Q: The target is human Pleckstrin homology-like domain family B member 1 (PHLDB1): SKVCRGYLVKMGGKIKSWKKRWFVFDRLKRTLSYYVDKHETKLKGVIYFQAIEEVYYDHLRSAAKKRFFRFTMVTESPNPALTFCVKTHDRLYYMVAPSAEAMRIWMDVIVTGAE

The starting binder is a nanobody, numbered sequentially along its chain: EVQLVESGGGLVQPGGSLRLSCAASGFDFDHYWMSWVRQAPGKGLEWIGRIYTRGSTNYNPSLKSLVTISRDNSKNTLYLQMNSLRAEDTATYYCAVDIMLIKNQKTGETTDYMDVWGQGTTVTVSS

Predicted starting complex, target first:
Amino acid sequence: SKVCRGYLVKMGGKIKSWKKRWFVFDRLKRTLSYYVDKHETKLKGVIYFQAIEEVYYDHLRSAAKKRFFRFTMVTESPNPALTFCVKTHDRLYYMVAPSAEAMRIWMDVIVTGAE
Amino acid sequence: EVQLVESGGGLVQPGGSLRLSCAASGFDFDHYWMSWVRQAPGKGLEWIGRIYTRGSTNYNPSLKSLVTISRDNSKNTLYLQMNSLRAEDTATYYCAVDIMLIKNQKTGETTDYMDVWGQGTTVTVSS
Repeated sequence: SKVCRGYLVKMGGKIKSWKKRWFVFDRLKRTLSYYVDKHETKLKGVIYFQAIEEVYYDHLRSAAKKRFFRFTMVTESPNPALTFCVKTHDRLYYMVAPSAEAMRIWMDVIVTGAE
Repeated sequence: EVQLVESGGGLVQPGGSLRLSCAASGFDFDHYWMSWVRQAPGKGLEWIGRIYTRGSTNYNPSLKSLVTISRDNSKNTLYLQMNSLRAEDTATYYCAVDIMLIKNQKTGETTDYMDVWGQGTTVTVSS
């Protein structure tokens, strides 16, 4: 699909709390953008495909990797089984999908965009 | 208990075809990316390809013409179809849960990290 839209819950950048954001994946623009809500009038951030370094299932990542530099972020996902991560050069994004179906879709589209 | 069990290996003549299976149990198979990897005697691991949760695939370019990966999420089974087999395809074949993609920003090359592995099934291509 060229475009994928939907709500995901993500950890905030400045204020570390779980926030519901409207995400827009756009294969033609090569961006993953997120907005305050589905009206897409207030942009909160953009993740460029070329900036994506890693995409992974958070709950399966080894405990050894978590022990090094994840001291503030790993402990309170509202649903660990539905949490996936996108790492860029300067930030690690934690995203919680609303369902297993949504998680499968979002992980598939994001990873194929980053490839 | 999370398990992956490969089957379908054996002796096959050059030019032949073979279909390998990977039976998954103990987890929600349809939720995860899966990969096939092989190891020829005395060689390192060679990634064959990855299949996404909804069935699209990405293959090692050197093997793309020889292999097809598919999955049947209703049977918790991953498949590898191999055609036109050659002696260099002799290897132990593994299925694995593919949990992370790492992109090299300078080359564009990707590396997969795999968590759960099967015991492997051996394919021998010989006259």

A: Every structure and binding change discussed here is a computational prediction, not a measurement.

Q: In the first trial, does the I99W variant bind more tightly than its parent, the starting nanobody?

A: No, predicted binding is weaker. Binder Ile99, in CDR3, pairs its backbone with target Tyr57 and rests against target Leu60. Tryptophan may be too bulky there, but the variant cannot be placed reliably, so its contacts are unknown. The parent stays.

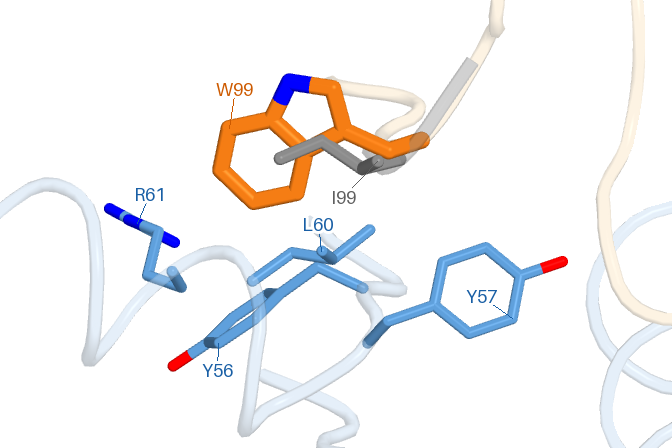
I99W near target Tyr57 and Leu60, with the old side chain gray, the new one orange and target residues blue. Each close-up shows one of several predicted models, with close polar atoms joined by dashes; the text follows the consensus of the predictions, so the two can differ.

Q: If we swap in I99W and M100L together, does the binder hold on any differently?

A: Yes, it is predicted to lose much of its hold, so neither mutation is kept. In the parent, binder Met100 lies against target Tyr56 and Arg61. Leucine seems to add to the harm done by tryptophan, though there is no trustworthy structure to show how.

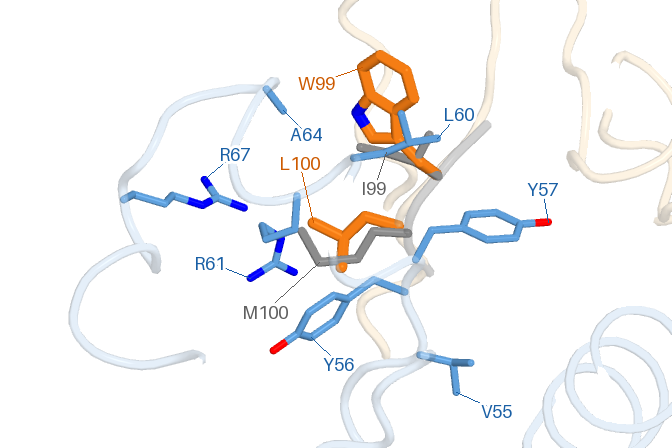
I99W and M100L beside target Tyr56, Tyr57, Leu60 and Arg61.

Q: Is Y52R with D98W bad news for binding?

A: Yes, very bad news in the prediction, and the parent stands. Binder Tyr52, in CDR2, sits against target helix residues Asp108, Val111 and Thr112 and hydrogen-bonds to target Glu115. Binder Asp98 only grazes target Tyr57. Losing the tyrosine ring is a plausible cause, but the variant's placement is uncertain and either mutation could be responsible.

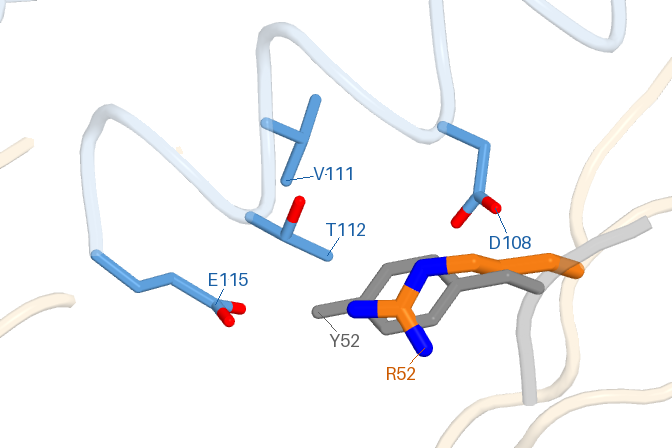
Y52R beside target Asp108, Val111, Thr112 and Glu115.

Q: Do V97R and M100K compromise recognition of the target?

A: No, predicted recognition improves, and this variant becomes the parent. Binder Lys100 keeps methionine's contact with target Tyr56, gives up target Arg61 and forms a salt bridge with target Glu54. Binder Arg97 just brushes target Leu60, where valine had no lasting contact. The new charge pair is the likelier explanation, although the two mutations are not tested separately.

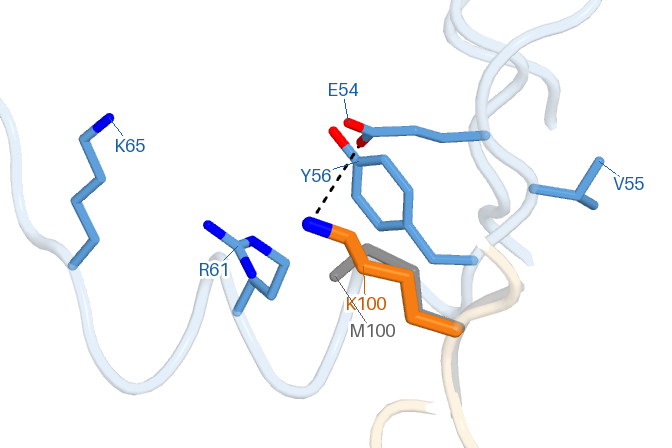
M100K beside target Glu54, Tyr56 and Arg61.

Q: I'm deciding whether to order the variant with K100M and K103G. Does it bind better or worse than the parent?

A: Far worse; computed binding drops sharply, so both lysines stay. Methionine cannot form the salt bridge to target Glu54. In the parent, binder Lys103 pairs its backbone with target Glu53 and hydrogen-bonds to the backbone of target Ala114. Glycine removes that side chain and may loosen the loop, but no dependable structure of the variant confirms this.

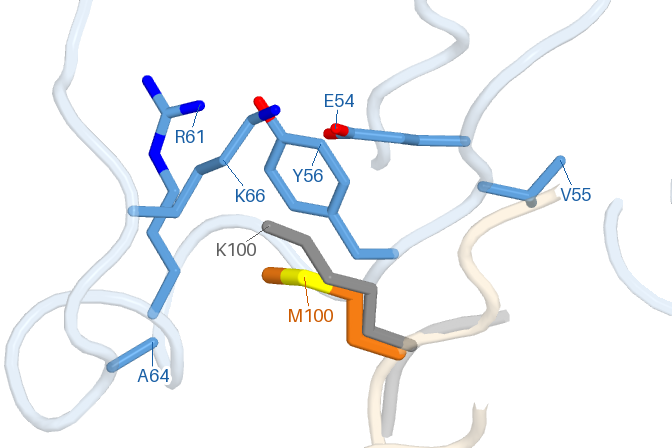
K100M beside target Glu54, Tyr56 and Arg61.

Q: Does combining H31D, K100Y and D112M represent an improvement?

A: No, the prediction is probably a regression, and the parent is retained. Binder Asp31 keeps histidine's backbone hydrogen bond to target Tyr57 and trades packing against target Ala100 and Arg104 for a salt bridge with that arginine. Binder Tyr100 touches target Glu54, Tyr56 and Lys65, with hydrogen bonds replacing the salt bridge. Binder position 112 makes no lasting contact either way. The salt bridge from binder Arg54 to target Asp108 also disappears, so lost charge pairs may outweigh the gains.

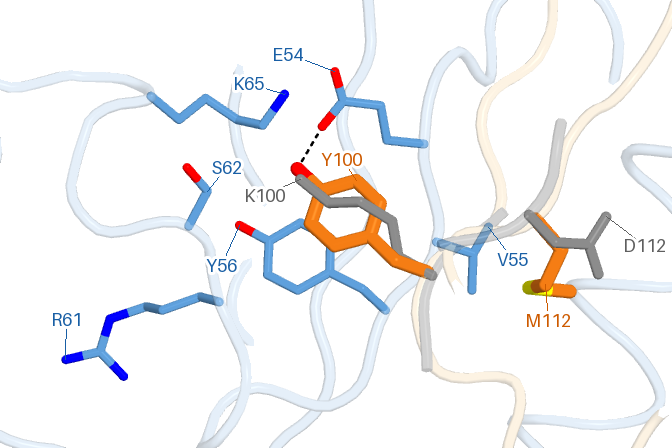
K100Y and D112M, shown with target Glu54, Tyr56 and Lys65.

Q: Does the variant with L101F, Q105P and D112W bind more tightly than the parent?

A: Yes, it is predicted to bind far more tightly, and all three mutations carry forward. Binder Phe101 keeps leucine's backbone pairing with target Val55 and extends its packing from target Val111 to Val55, Ala114 and Glu115 as well. Binder Trp112 reaches target Val111 and Glu115, where aspartate had no stable contact.

Binder Pro105 stays against target Glu53 but loses glutamine's hydrogen bond to the backbone of target Ile52, while binder Lys103 gains bonds to the target backbone at Phe49 and Ile52. Two aromatic side chains covering a largely nonpolar patch could explain the gain, though this trial isolates no single mutation.

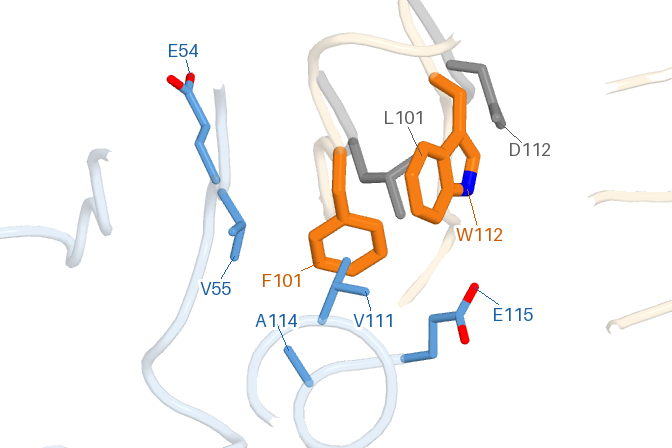
L101F and D112W beside target Val55, Val111, Ala114 and Glu115.

Q: If we swap in Y32M, does the binder's hold change?

A: Yes, it loses hold in the prediction, so the tyrosine stays. Binder Tyr32, in CDR1, lies against target Tyr57, His59 and Leu60 and hydrogen-bonds to the histidine. Methionine keeps the other two contacts but loses target His59 entirely, suggesting that this spot suits a ring with a polar tip.

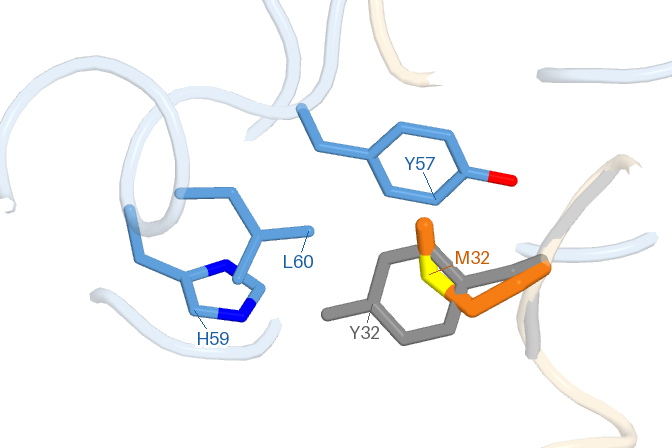
Y32M beside target Tyr57, His59 and Leu60.

Q: Is H31R bad news for binding?

A: Neither good nor bad, as modelled, and the parent is unchanged. Binder His31 touches target Tyr57, Ala100 and Met103. Arginine keeps the backbone hydrogen bond to target Tyr57 and adds a bond to the backbone of target Ala81, but packs only against target Ala100. The gains and losses may cancel.

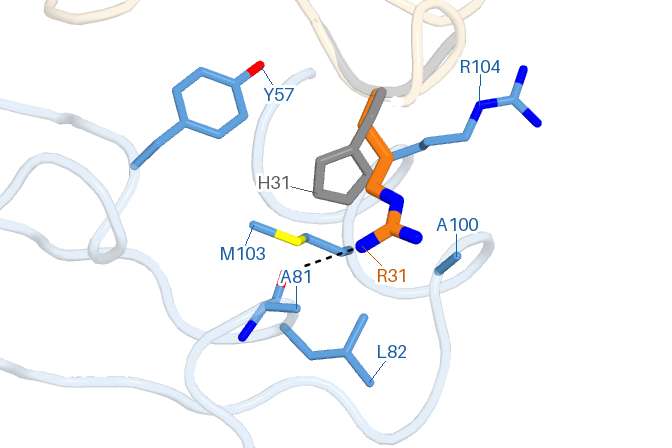
H31R beside target Tyr57, Ala81, Ala100 and Met103.

Q: Does H31V compromise recognition?

A: No, predicted recognition is essentially unaffected, and the mutation is not adopted. Binder Val31 retains the backbone bond to target Tyr57, while its packing shrinks to target Met103 alone. That bond needs no particular side chain, which may explain the position's tolerance.

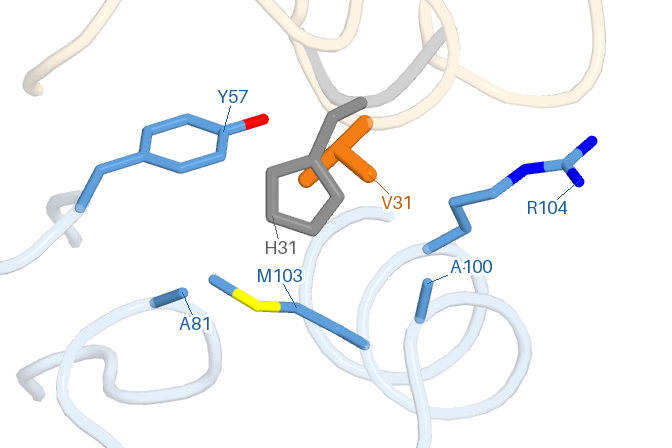
H31V beside target Tyr57, Ala100 and Met103.

Q: Suppose I order H31L. Does it bind better or worse than the parent?

A: Slightly better in the prediction, and it becomes the parent. Binder Leu31 keeps the backbone bond to target Tyr57 and, like histidine, touches both target Ala100 and Met103, whereas arginine and valine each reach only one. A fully nonpolar side chain spanning both may suit them a little better. Binder Arg54 also regains its salt bridge to target Asp108, but that happens with valine too, without a net benefit.

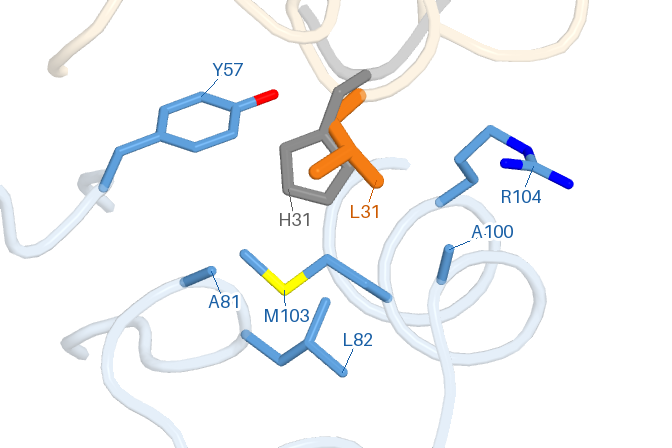
H31L beside target Tyr57, Ala100 and Met103.

Q: Does K100H with F101K represent an improvement?

A: No, a large predicted regression, so both are set aside. Binder His100 touches target Glu54, Tyr56 and Arg61, but offers hydrogen bonds in place of lysine's salt bridge. Binder Lys101 keeps the backbone pairing and the contact with target Val111, and gains a salt bridge to target Glu115, yet loses the ring's packing against target Val55 and Ala114. A charge seems a poor substitute for that nonpolar cover, although either mutation may contribute.

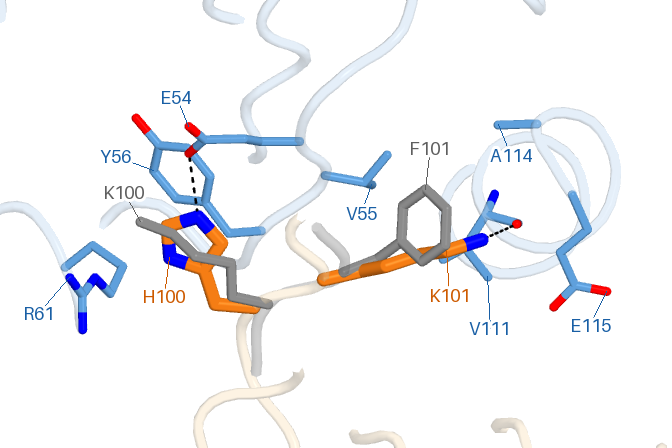
K100H and F101K beside target Glu54, Val55, Arg61, Val111 and Glu115.

Q: Does the variant with Y52S and T53Y bind more tightly than the parent?

A: No, computed binding is far weaker, and the parent remains. Binder Ser52 loses tyrosine's contacts with target Val111, Thr112 and Glu115. Binder Tyr53 still lies against target Arg104 and Asp108, but without threonine's hydrogen bonds to them. Binder Trp33 also loses its backbone bond to target Tyr57, so the disturbance appears to spread beyond CDR2.

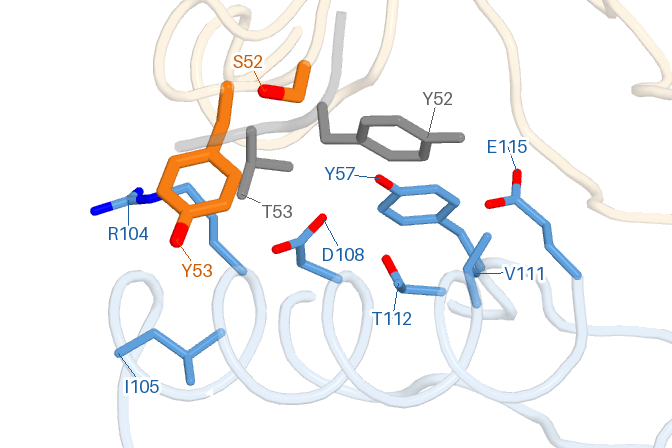
Y52S and T53Y beside target Arg104, Asp108, Val111, Thr112 and Glu115.

Q: With K100Y and F101L swapped in, does the binder hold on any differently?

A: Yes, it is expected to lose hold, and neither mutation is kept. Binder Tyr100 adds contacts with target Ala64 and Lys65 but reduces the salt bridge with target Glu54 to a hydrogen bond. Binder Leu101 no longer reaches target Ala114, and binder Trp112 loses target Glu115. The missing charge and the smaller side chain at binder position 101 may both matter.

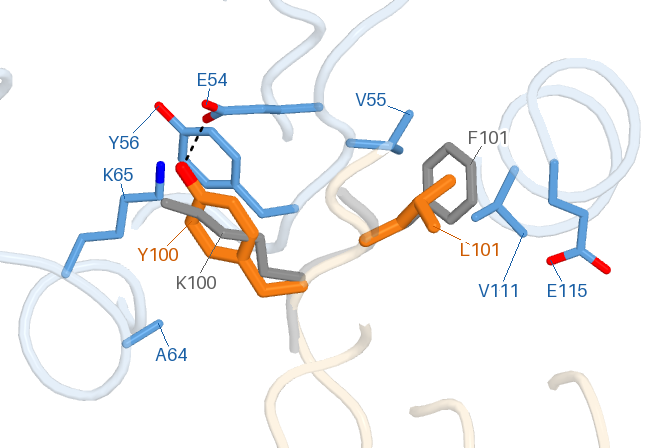
K100Y and F101L beside target Glu54, Val55, Lys65, Val111 and Glu115.

Q: Which design ranks highest overall?

A: The one carrying H31L, V97R, M100K, L101F, Q105P and D112W. It is predicted to bind far better than the start, with a confidently modelled interface: EVQLVESGGGLVQPGGSLRLSCAASGFDFDLYWMSWVRQAPGKGLEWIGRIYTRGSTNYNPSLKSLVTISRDNSKNTLYLQMNSLRAEDTATYYCARDIKFIKNPKTGETTWYMDVWGQGTTVTVSS

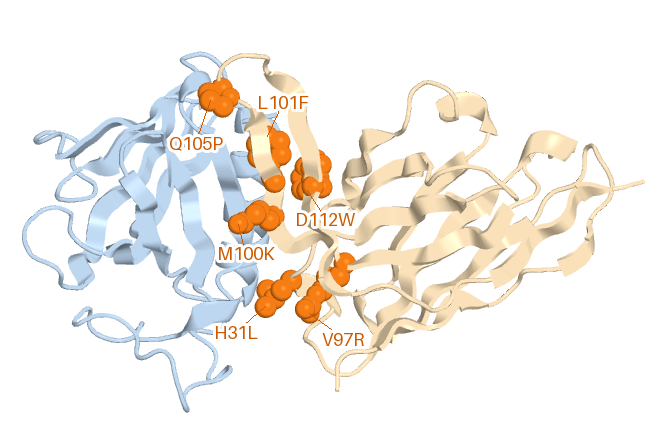
The final complex, with the target pale blue, the binder pale orange and side chains that differ from the start as orange spheres.

Q: What does this target want from a binder?

A: The predictions favor a CDR3 whose backbone, at binder positions 99, 101 and 103, pairs with the target strand at Tyr57, Val55 and Glu53. They favor a positive charge at binder position 100, facing target Glu54, and aromatic side chains at binder positions 101 and 112, around target Val111. Those side-chain preferences come from combined mutations.

In the other loops, they favor keeping binder Tyr32 against target His59, and binder Tyr52 and the small, polar Thr53 against the target helix around Asp108. Binder Trp33 bridges strand and helix, though it is never varied. Binder position 31 is tolerant, with a slight preference for leucine.

They disfavor tryptophan at binder position 99 and methionine at 32, along with combinations that remove the binder's Lys100 or Lys103, put a charge at 101, or replace Tyr52. Extra contacts alone do not ensure better predicted binding when a salt bridge or close nonpolar packing is given up for them.